Target, a DUF2249 domain-containing protein from Rhodanobacter: MSANQTFHDLRAVDAAWPEYDLRQLPCPEPMQRALAVAGALAAGQAVQVLTPQKPLPLLDVLQARGLQTCVSALPDGGVCVLIRCPDHDGPTGA

Starting design, a 77-residue minibinder: SSELEELVRRLFEEAFREVARRRGVEFNEEEYRRFYDFVLELIEELAERRGELSEEAIRRFIIRLLAYHNLWWWSEQ

Backbone model:
Amino acid sequence: MSANQTFHDLRAVDAAWPEYDLRQLPCPEPMQRALAVAGALAAGQAVQVLTPQKPLPLLDVLQARGLQTCVSALPDGGVCVLIRCPDHDGPTGA
Amino acid sequence: SSELEELVRRLFEEAFREVARRRGVEFNEEEYRRFYDFVLELIEELAERRGELSEEAIRRFIIRLLAYHNLWWWSEQ
């Protein structure tokens, strides 16, 4: 019962996904920056990018590369795109 | 391919010219070329990974990319 720090270990928070706010960058840097950080992902890693609106062309490219994406709305407007590289070399059929 | 590149060039010019006309945006030739080159690279990647892209798919990608960068007026007329 003593020394149960694993449930409260803040190191799990330090493993949280990096976040990049792209909402203020000039054209075409938002797309270029998002693709660059996504290209650096290793298996099992993820990043979050913040964009002013749902970035359909970015999602097309990321999905074509075999990355997983999840879009969620932000309270103050815009969206967060979670970009994740699958744990095992992406889809095995690709 | 030279056919894909020519198609993209035509479609990008059409979309970008309309944006410039409606928004009063002026890009110098160097800025236009850099943006075009970036778009061409992305479309070539999509074609390589997904196979051939229809003219409509390419046009839609260009329009959405311009809108994502806040350069398109929205097709909500």

Every structure and every effect on binding described here is predicted by computation, not measured.

## Variant 1

The binder receives p.Phe38Val and p.Leu46Phe, both in helix 2. Phe38 rests against the target's Pro28, Met31, Gln32 and Leu35, and binder Leu46 against target Val61. The variant is predicted to bind far worse than the starting design, which remains the working design. No reliable complex emerges. Valine may be too short to replace the ring, or phenylalanine too bulky for position 46.

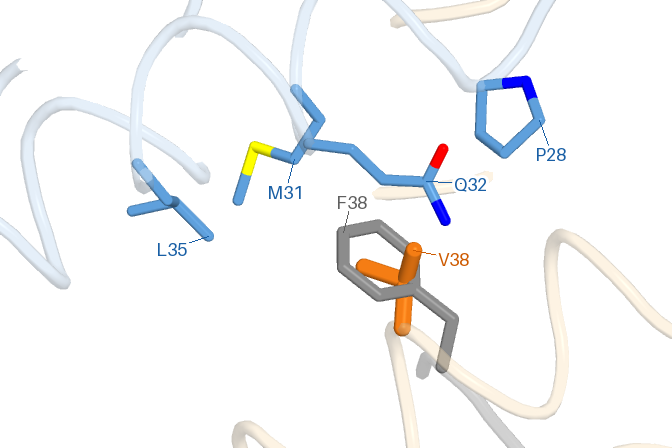
Binder p.Phe38Val beside target Pro28, Met31, Gln32 and Leu35, with the old side chain gray, the new one orange and target residues blue. The close-ups each come from a single predicted structure, whose polar contacts are dashed; only those that persist from model to model count as bonds in the text.

## Variant 2

Here p.Leu46Ile alters the binder's contact with target Val61, while p.Trp74His changes a loop residue with no persistent partner. This pair comes out behind in the prediction. Ile46 touches target Val61 and Ala64, and binder Phe61 reaches target Asp60, but binder Arg50 loses its hydrogen bond to the Asp60 backbone. Isoleucine, branching nearer the backbone, may shift the local packing.

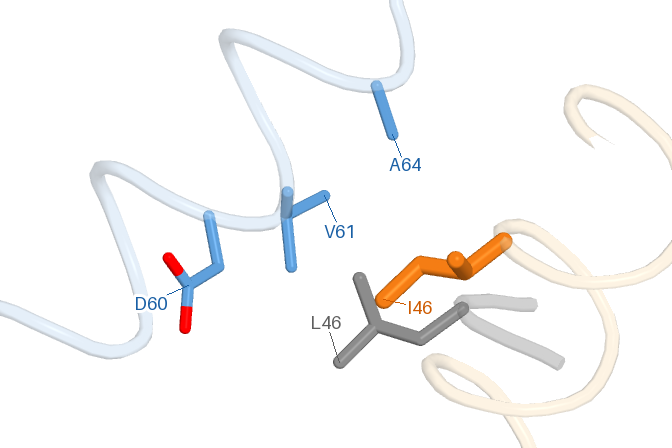
Binder p.Leu46Ile near target Asp60, Val61 and Ala64.

## Variant 3

The substitutions p.Phe35Trp, p.Phe38Ile and p.Phe61His replace binder rings that cover, respectively, target Cys27 and Pro28, the patch around Met31, and Pro57 and Val61. Predicted binding is much worse, and the binder cannot be placed with confidence. One side chain grows, one shrinks and one turns polar; any could upset a largely nonpolar interface.

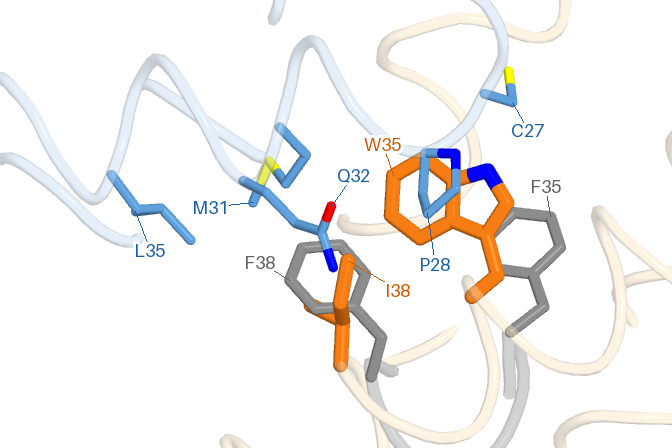
Binder p.Phe38Ile and p.Phe35Trp with target Cys27, Pro28, Met31, Gln32 and Leu35.

## Variant 4

This variant combines p.Phe35Leu with p.Leu65Arg. Binder Phe35 lies on target Cys27 and Pro28, and binder Leu65, in helix 3, on target Pro57. It falls far behind in the prediction, with no dependable binding arrangement. Burying arginine's charge against a proline ring is a plausible cause.

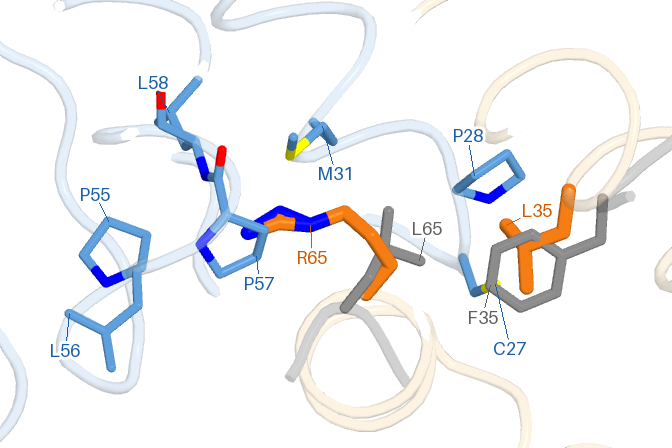
Binder p.Leu65Arg and p.Phe35Leu, laid onto the earlier design's pose, near target Cys27, Pro28, Met31 and Pro57.

## Variant 5

Now p.Phe35Leu accompanies p.Tyr68Phe and p.Trp72Leu. Binder Phe35 touches target Cys27 and Pro28, Tyr68 meets target Thr51 and Pro55, and the binder's loop residue Trp72 has no stable contact. The combination is predicted to bind far better and becomes the working design.

Binder Leu35 keeps the same partners, and Leu72 stays clear of the target. Phe68 adds target Pro30 and Met31 to the tyrosine's contacts. Without a hydroxyl needing a hydrogen-bond partner, the ring may settle deeper into a nonpolar site, although no substitution is isolated here. That leucine is accommodated at 35 also points to the arginine as the problem in variant 4.

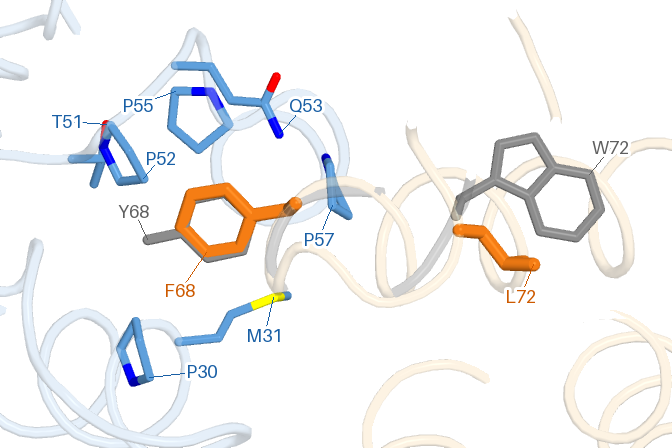
Binder p.Tyr68Phe and p.Trp72Leu, with target Pro30, Met31, Thr51 and Pro55.

## Variant 6

Next come p.His69Gln and p.Ser75Ala. In the working design, binder His69 lies against target Cys27, Pro28, Pro30 and Met31, while Ser75 makes no lasting contact. The prediction puts this variant behind. Gln69 hydrogen-bonds to the backbone of target Pro28 and Met31 but gives up Cys27 and Pro30, and binder Leu35 leaves Pro28. The new bonds apparently do not repay the lost packing of a flat ring.

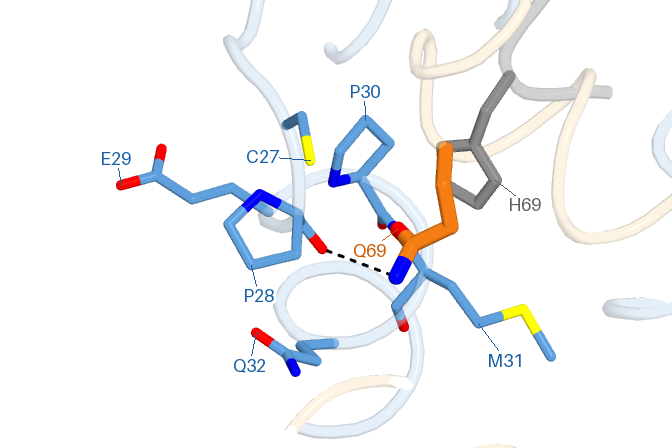
Binder p.His69Gln beside target Cys27 through Gln32.

## Variant 7

With p.Phe38Thr and p.His69Met, the binder changes two rings that share target Pro28 and Met31. The result is predicted to bind much worse. Thr38 only grazes target Gln32, Met69 misses Pro30, and binder Leu35 again loses Pro28. Since methionine preserves most of histidine's contacts, the hollow left by the small, polar threonine is the likelier cause.

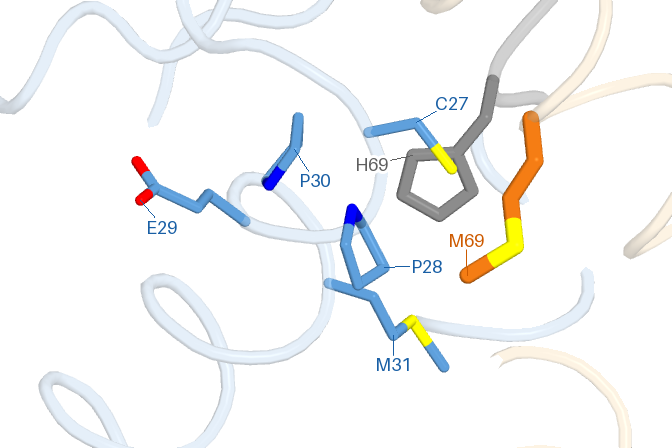
Binder p.His69Met beside target Cys27 through Met31.

## Variant 8

The pair p.Leu42Ile and p.Phe61Asn affects binder residues on either helix that meet target Val61. Leu42 also touches target Met31 and Leu35, and Phe61 target Pro57. This variant comes out far behind in the prediction and yields no trustworthy complex. Asparagine probably cannot replace a broad hydrophobic ring, and isoleucine's different shape may add to the cost.

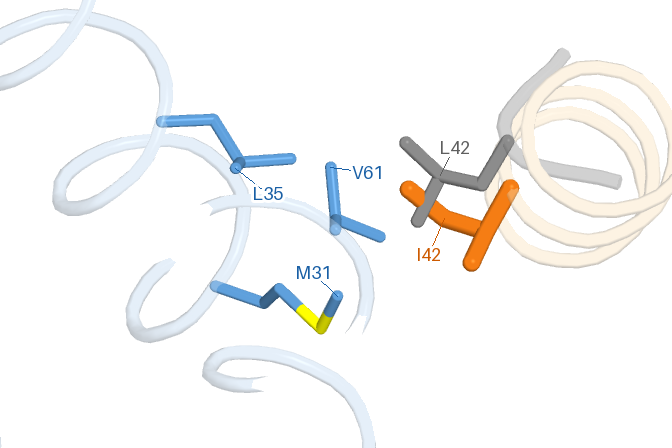
Binder p.Leu42Ile near target Met31, Leu35 and Val61.

## Variant 9

In p.Phe38Ser and p.Leu46Trp, the binder's ring over target Pro28, Met31, Gln32 and Leu35 shrinks, while its side chain on target Val61 grows. Much worse binding is predicted. Ser38 retains only target Gln32, Trp46 just brushes Asp60, and binder Phe61 loses Val61. Binder Arg49 trades an unfavorable approach to target Arg65 for a salt bridge with Asp60, which seemingly cannot offset the lost nonpolar contact.

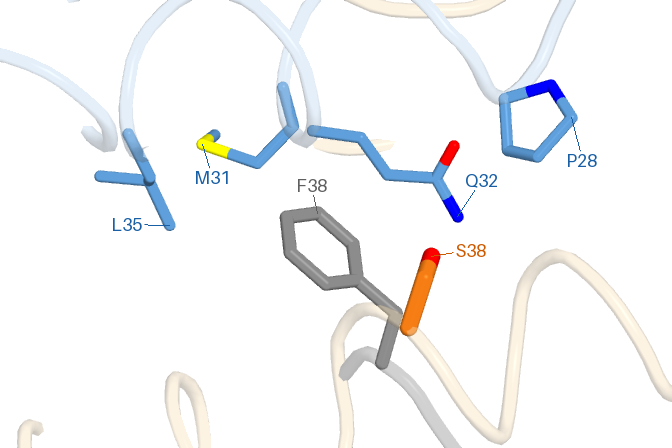
Binder p.Phe38Ser with target Pro28, Met31, Gln32 and Leu35.

## Variant 10

This variant carries p.Leu46Met, p.Phe68Asn and p.His69Trp. Binder Leu46 touches target Val61, while Phe68 and His69 together cover target Cys27, Pro28, Pro30, Met31, Thr51 and Pro55. It ends up far behind in the prediction. The binder shifts: Met46 spreads over target Asp60, Val61 and Ala64, but Asn68 touches only Pro57 and Trp69 only Cys27. Losing the fit of both neighboring rings likely unseats helix 3.

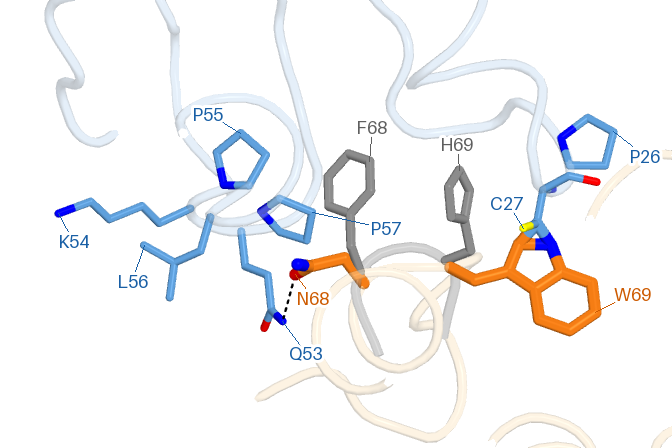
Binder p.Phe68Asn and p.His69Trp near target Cys27, Pro55 and Pro57.

## Variant 11

Here p.Arg49Glu reverses a binder charge lying by target Ala64 and the like-charged Arg65, and p.Phe68Leu replaces the ring on target Pro30, Met31, Thr51 and Pro55. The variant is predicted to bind far worse. Glu49 removes the repulsion but forms no salt bridge, although binder Arg50 gains one with target Asp60. Leu68 keeps only target Pro55, and binder Leu35 and Phe38 both leave Pro28. Hydrophobicity alone seems insufficient at 68 without the ring's reach.

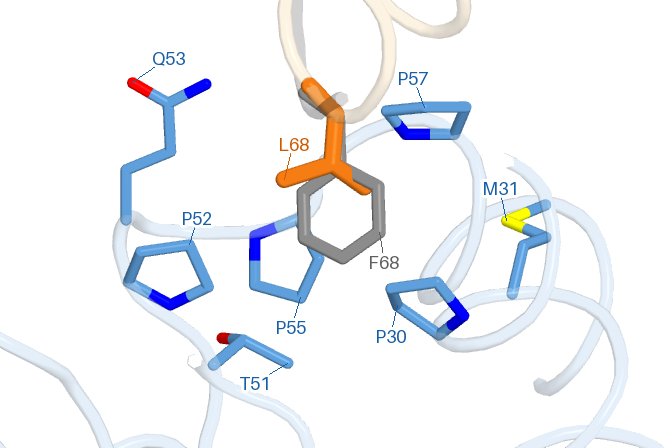
Binder p.Phe68Leu with target Pro30, Met31, Thr51 and Pro55.

## Variant 12

The substitutions p.Ala67Asn and p.Phe68His are adjacent in helix 3. Binder Ala67 makes a backbone hydrogen bond to target Gln53, next to Phe68's patch around target Met31 and Pro55. The prediction leaves this pair far behind. Asn67 loses the bond, and His68 holds only Pro55. A smaller, polar ring appears to be a poor substitute for phenylalanine here.

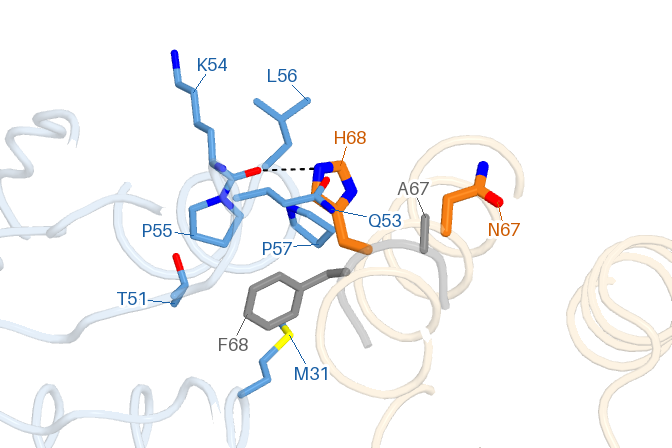
Binder p.Phe68His and p.Ala67Asn near target Met31, Thr51, Gln53 and Pro55.

## Variant 13

Now p.Ile43Thr changes a binder residue without a regular target contact, and p.Ala67Val the one bonded to target Gln53. The variant comes out about level in the prediction, so the working design stands. Val67 keeps the hydrogen bond, which uses its backbone. Binder Arg50 gains a salt bridge with target Asp60, and Phe68 reaches target Pro57, without evident net benefit.

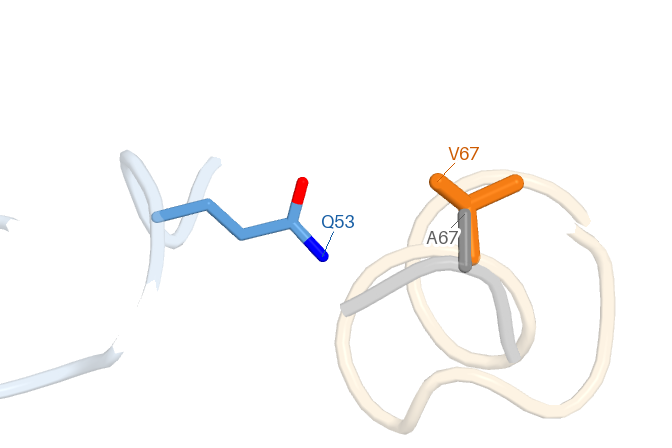
Binder p.Ala67Val beside target Gln53.

## Variant 14

This time p.Ala67Val, at the contact with target Gln53, is paired with p.Arg22Gln in helix 1, where binder Arg22 has no consistent target partner. The pair is predicted to bind better, and both substitutions enter the working design. Val67 retains its bond, while binder Phe68 gains its own backbone hydrogen bond to Gln53 and touches target Pro57. Valine may help seat this turn of helix, but Gln22 makes no steady contact, and the contacts do not fully explain the difference from variant 13.

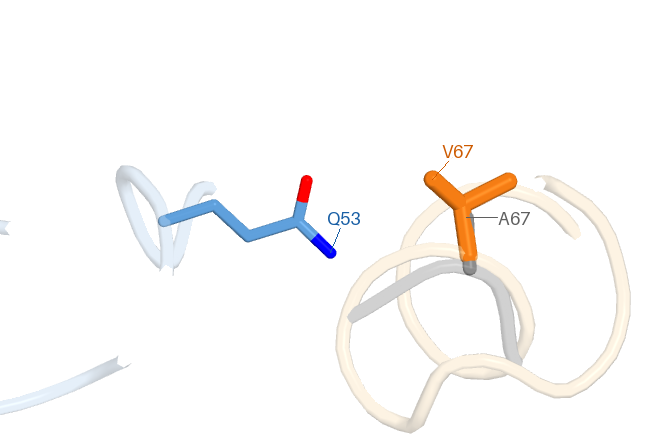
Binder p.Ala67Val with target Gln53.

## Variant 15

The binder takes p.Leu42Ile, p.Arg50Tyr and p.Phe68Leu. Leu42 now touches target Leu35, Arg50 forms a salt bridge and a hydrogen bond with target Asp60, and Phe68 spans the site from target Met31 to Pro57. Predicted binding is far worse, with no convincing placement. The loss of the ring at 68 is suspect, as in variant 11, though either other substitution may contribute.

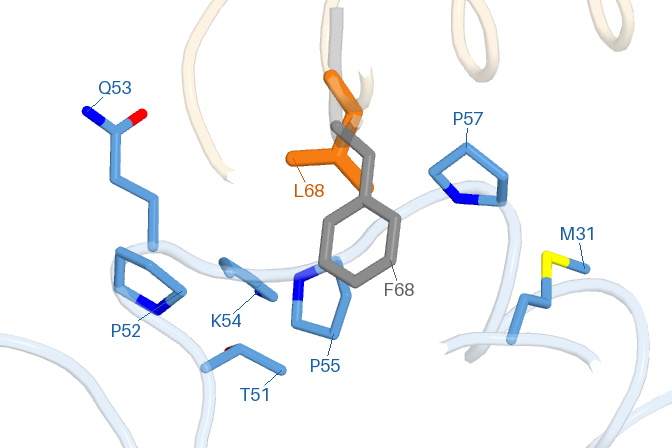
Binder p.Phe68Leu among target Met31, Thr51, Gln53, Pro55 and Pro57.

## Variant 16

Here p.Glu52Pro changes a binder loop residue with no sustained target contact, and p.Leu65Phe enlarges the side chain on target Met31 and Pro57. This variant comes out ahead in the prediction and becomes the working design. Phe65 keeps the same partners, while binder Phe38 and Leu42 let go of target Leu35. The ring may fill its space more snugly, or proline may stiffen the loop between helices 2 and 3; the contacts alone do not explain the gain.

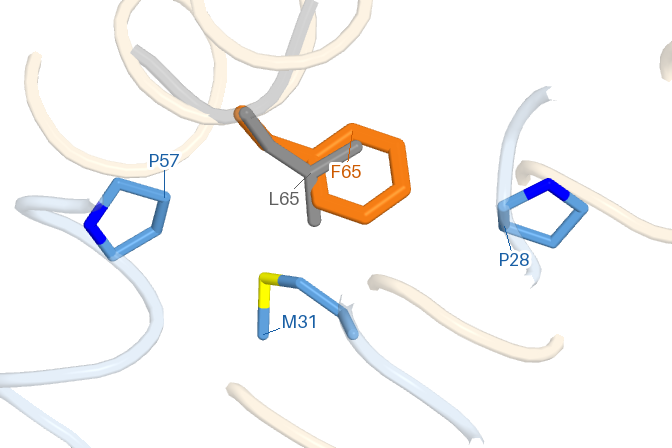
Binder p.Leu65Phe with target Pro28, Met31 and Pro57.

## Variant 17

The substitutions p.Leu46Lys and p.Phe65Trp alter the binder's contacts with target Val61 and with Met31 and Pro57, respectively. The variant is predicted to bind far worse, and no reliable complex is found. Lysine brings charge to a nonpolar contact, and tryptophan may overfill a space that accepts leucine or phenylalanine.

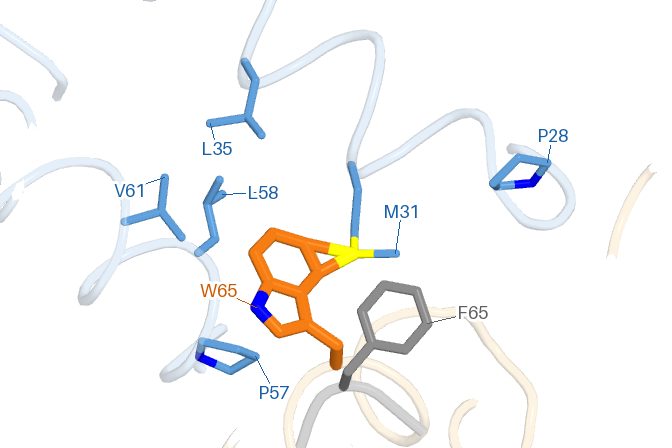
Binder p.Phe65Trp near target Met31, Pro57, Leu58 and Val61.

## What the predictions favor

The best design overall is variant 16, predicted to bind far better than the start, with a confidently modelled interface. It carries p.Arg22Gln, p.Phe35Leu, p.Glu52Pro, p.Leu65Phe, p.Ala67Val, p.Tyr68Phe and p.Trp72Leu.

Final sequence: SSELEELVRRLFEEAFREVARQRGVEFNEEEYRRLYDFVLELIEELAERRGPLSEEAIRRFIIRFLVFHNLLWWSEQ

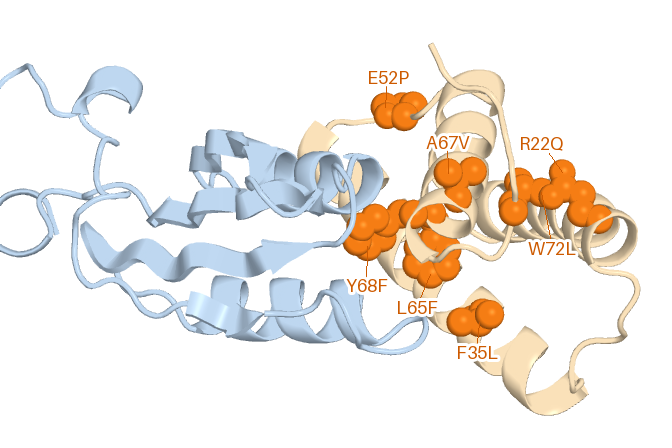
The whole final complex, target pale blue and binder pale orange, with side chains that differ from the start as orange spheres.

The predictions favor close nonpolar packing on the target's proline-rich surface and on its Met31 and Val61. In binder helix 3, they favor Phe68 against target Pro30, Met31, Thr51, Pro55 and Pro57, and His69 over target Cys27, Pro28, Pro30 and Met31. Binder Phe61 and Phe65 flank target Pro57. In helix 2, they favor the large ring of Phe38 and leucine at 35, 42 and 46.

Polar contacts complete the interface: binder Val67 and Phe68 make backbone hydrogen bonds to target Gln53, and binder Glu45 pairs with target Arg65.

Because substitutions always come in groups, preferences at single positions remain inferences. The predictions argue against small or polar replacements at binder 38, 61 and 68, charge or excess bulk at 46 and 65, and giving up ring packing for an extra hydrogen bond or salt bridge.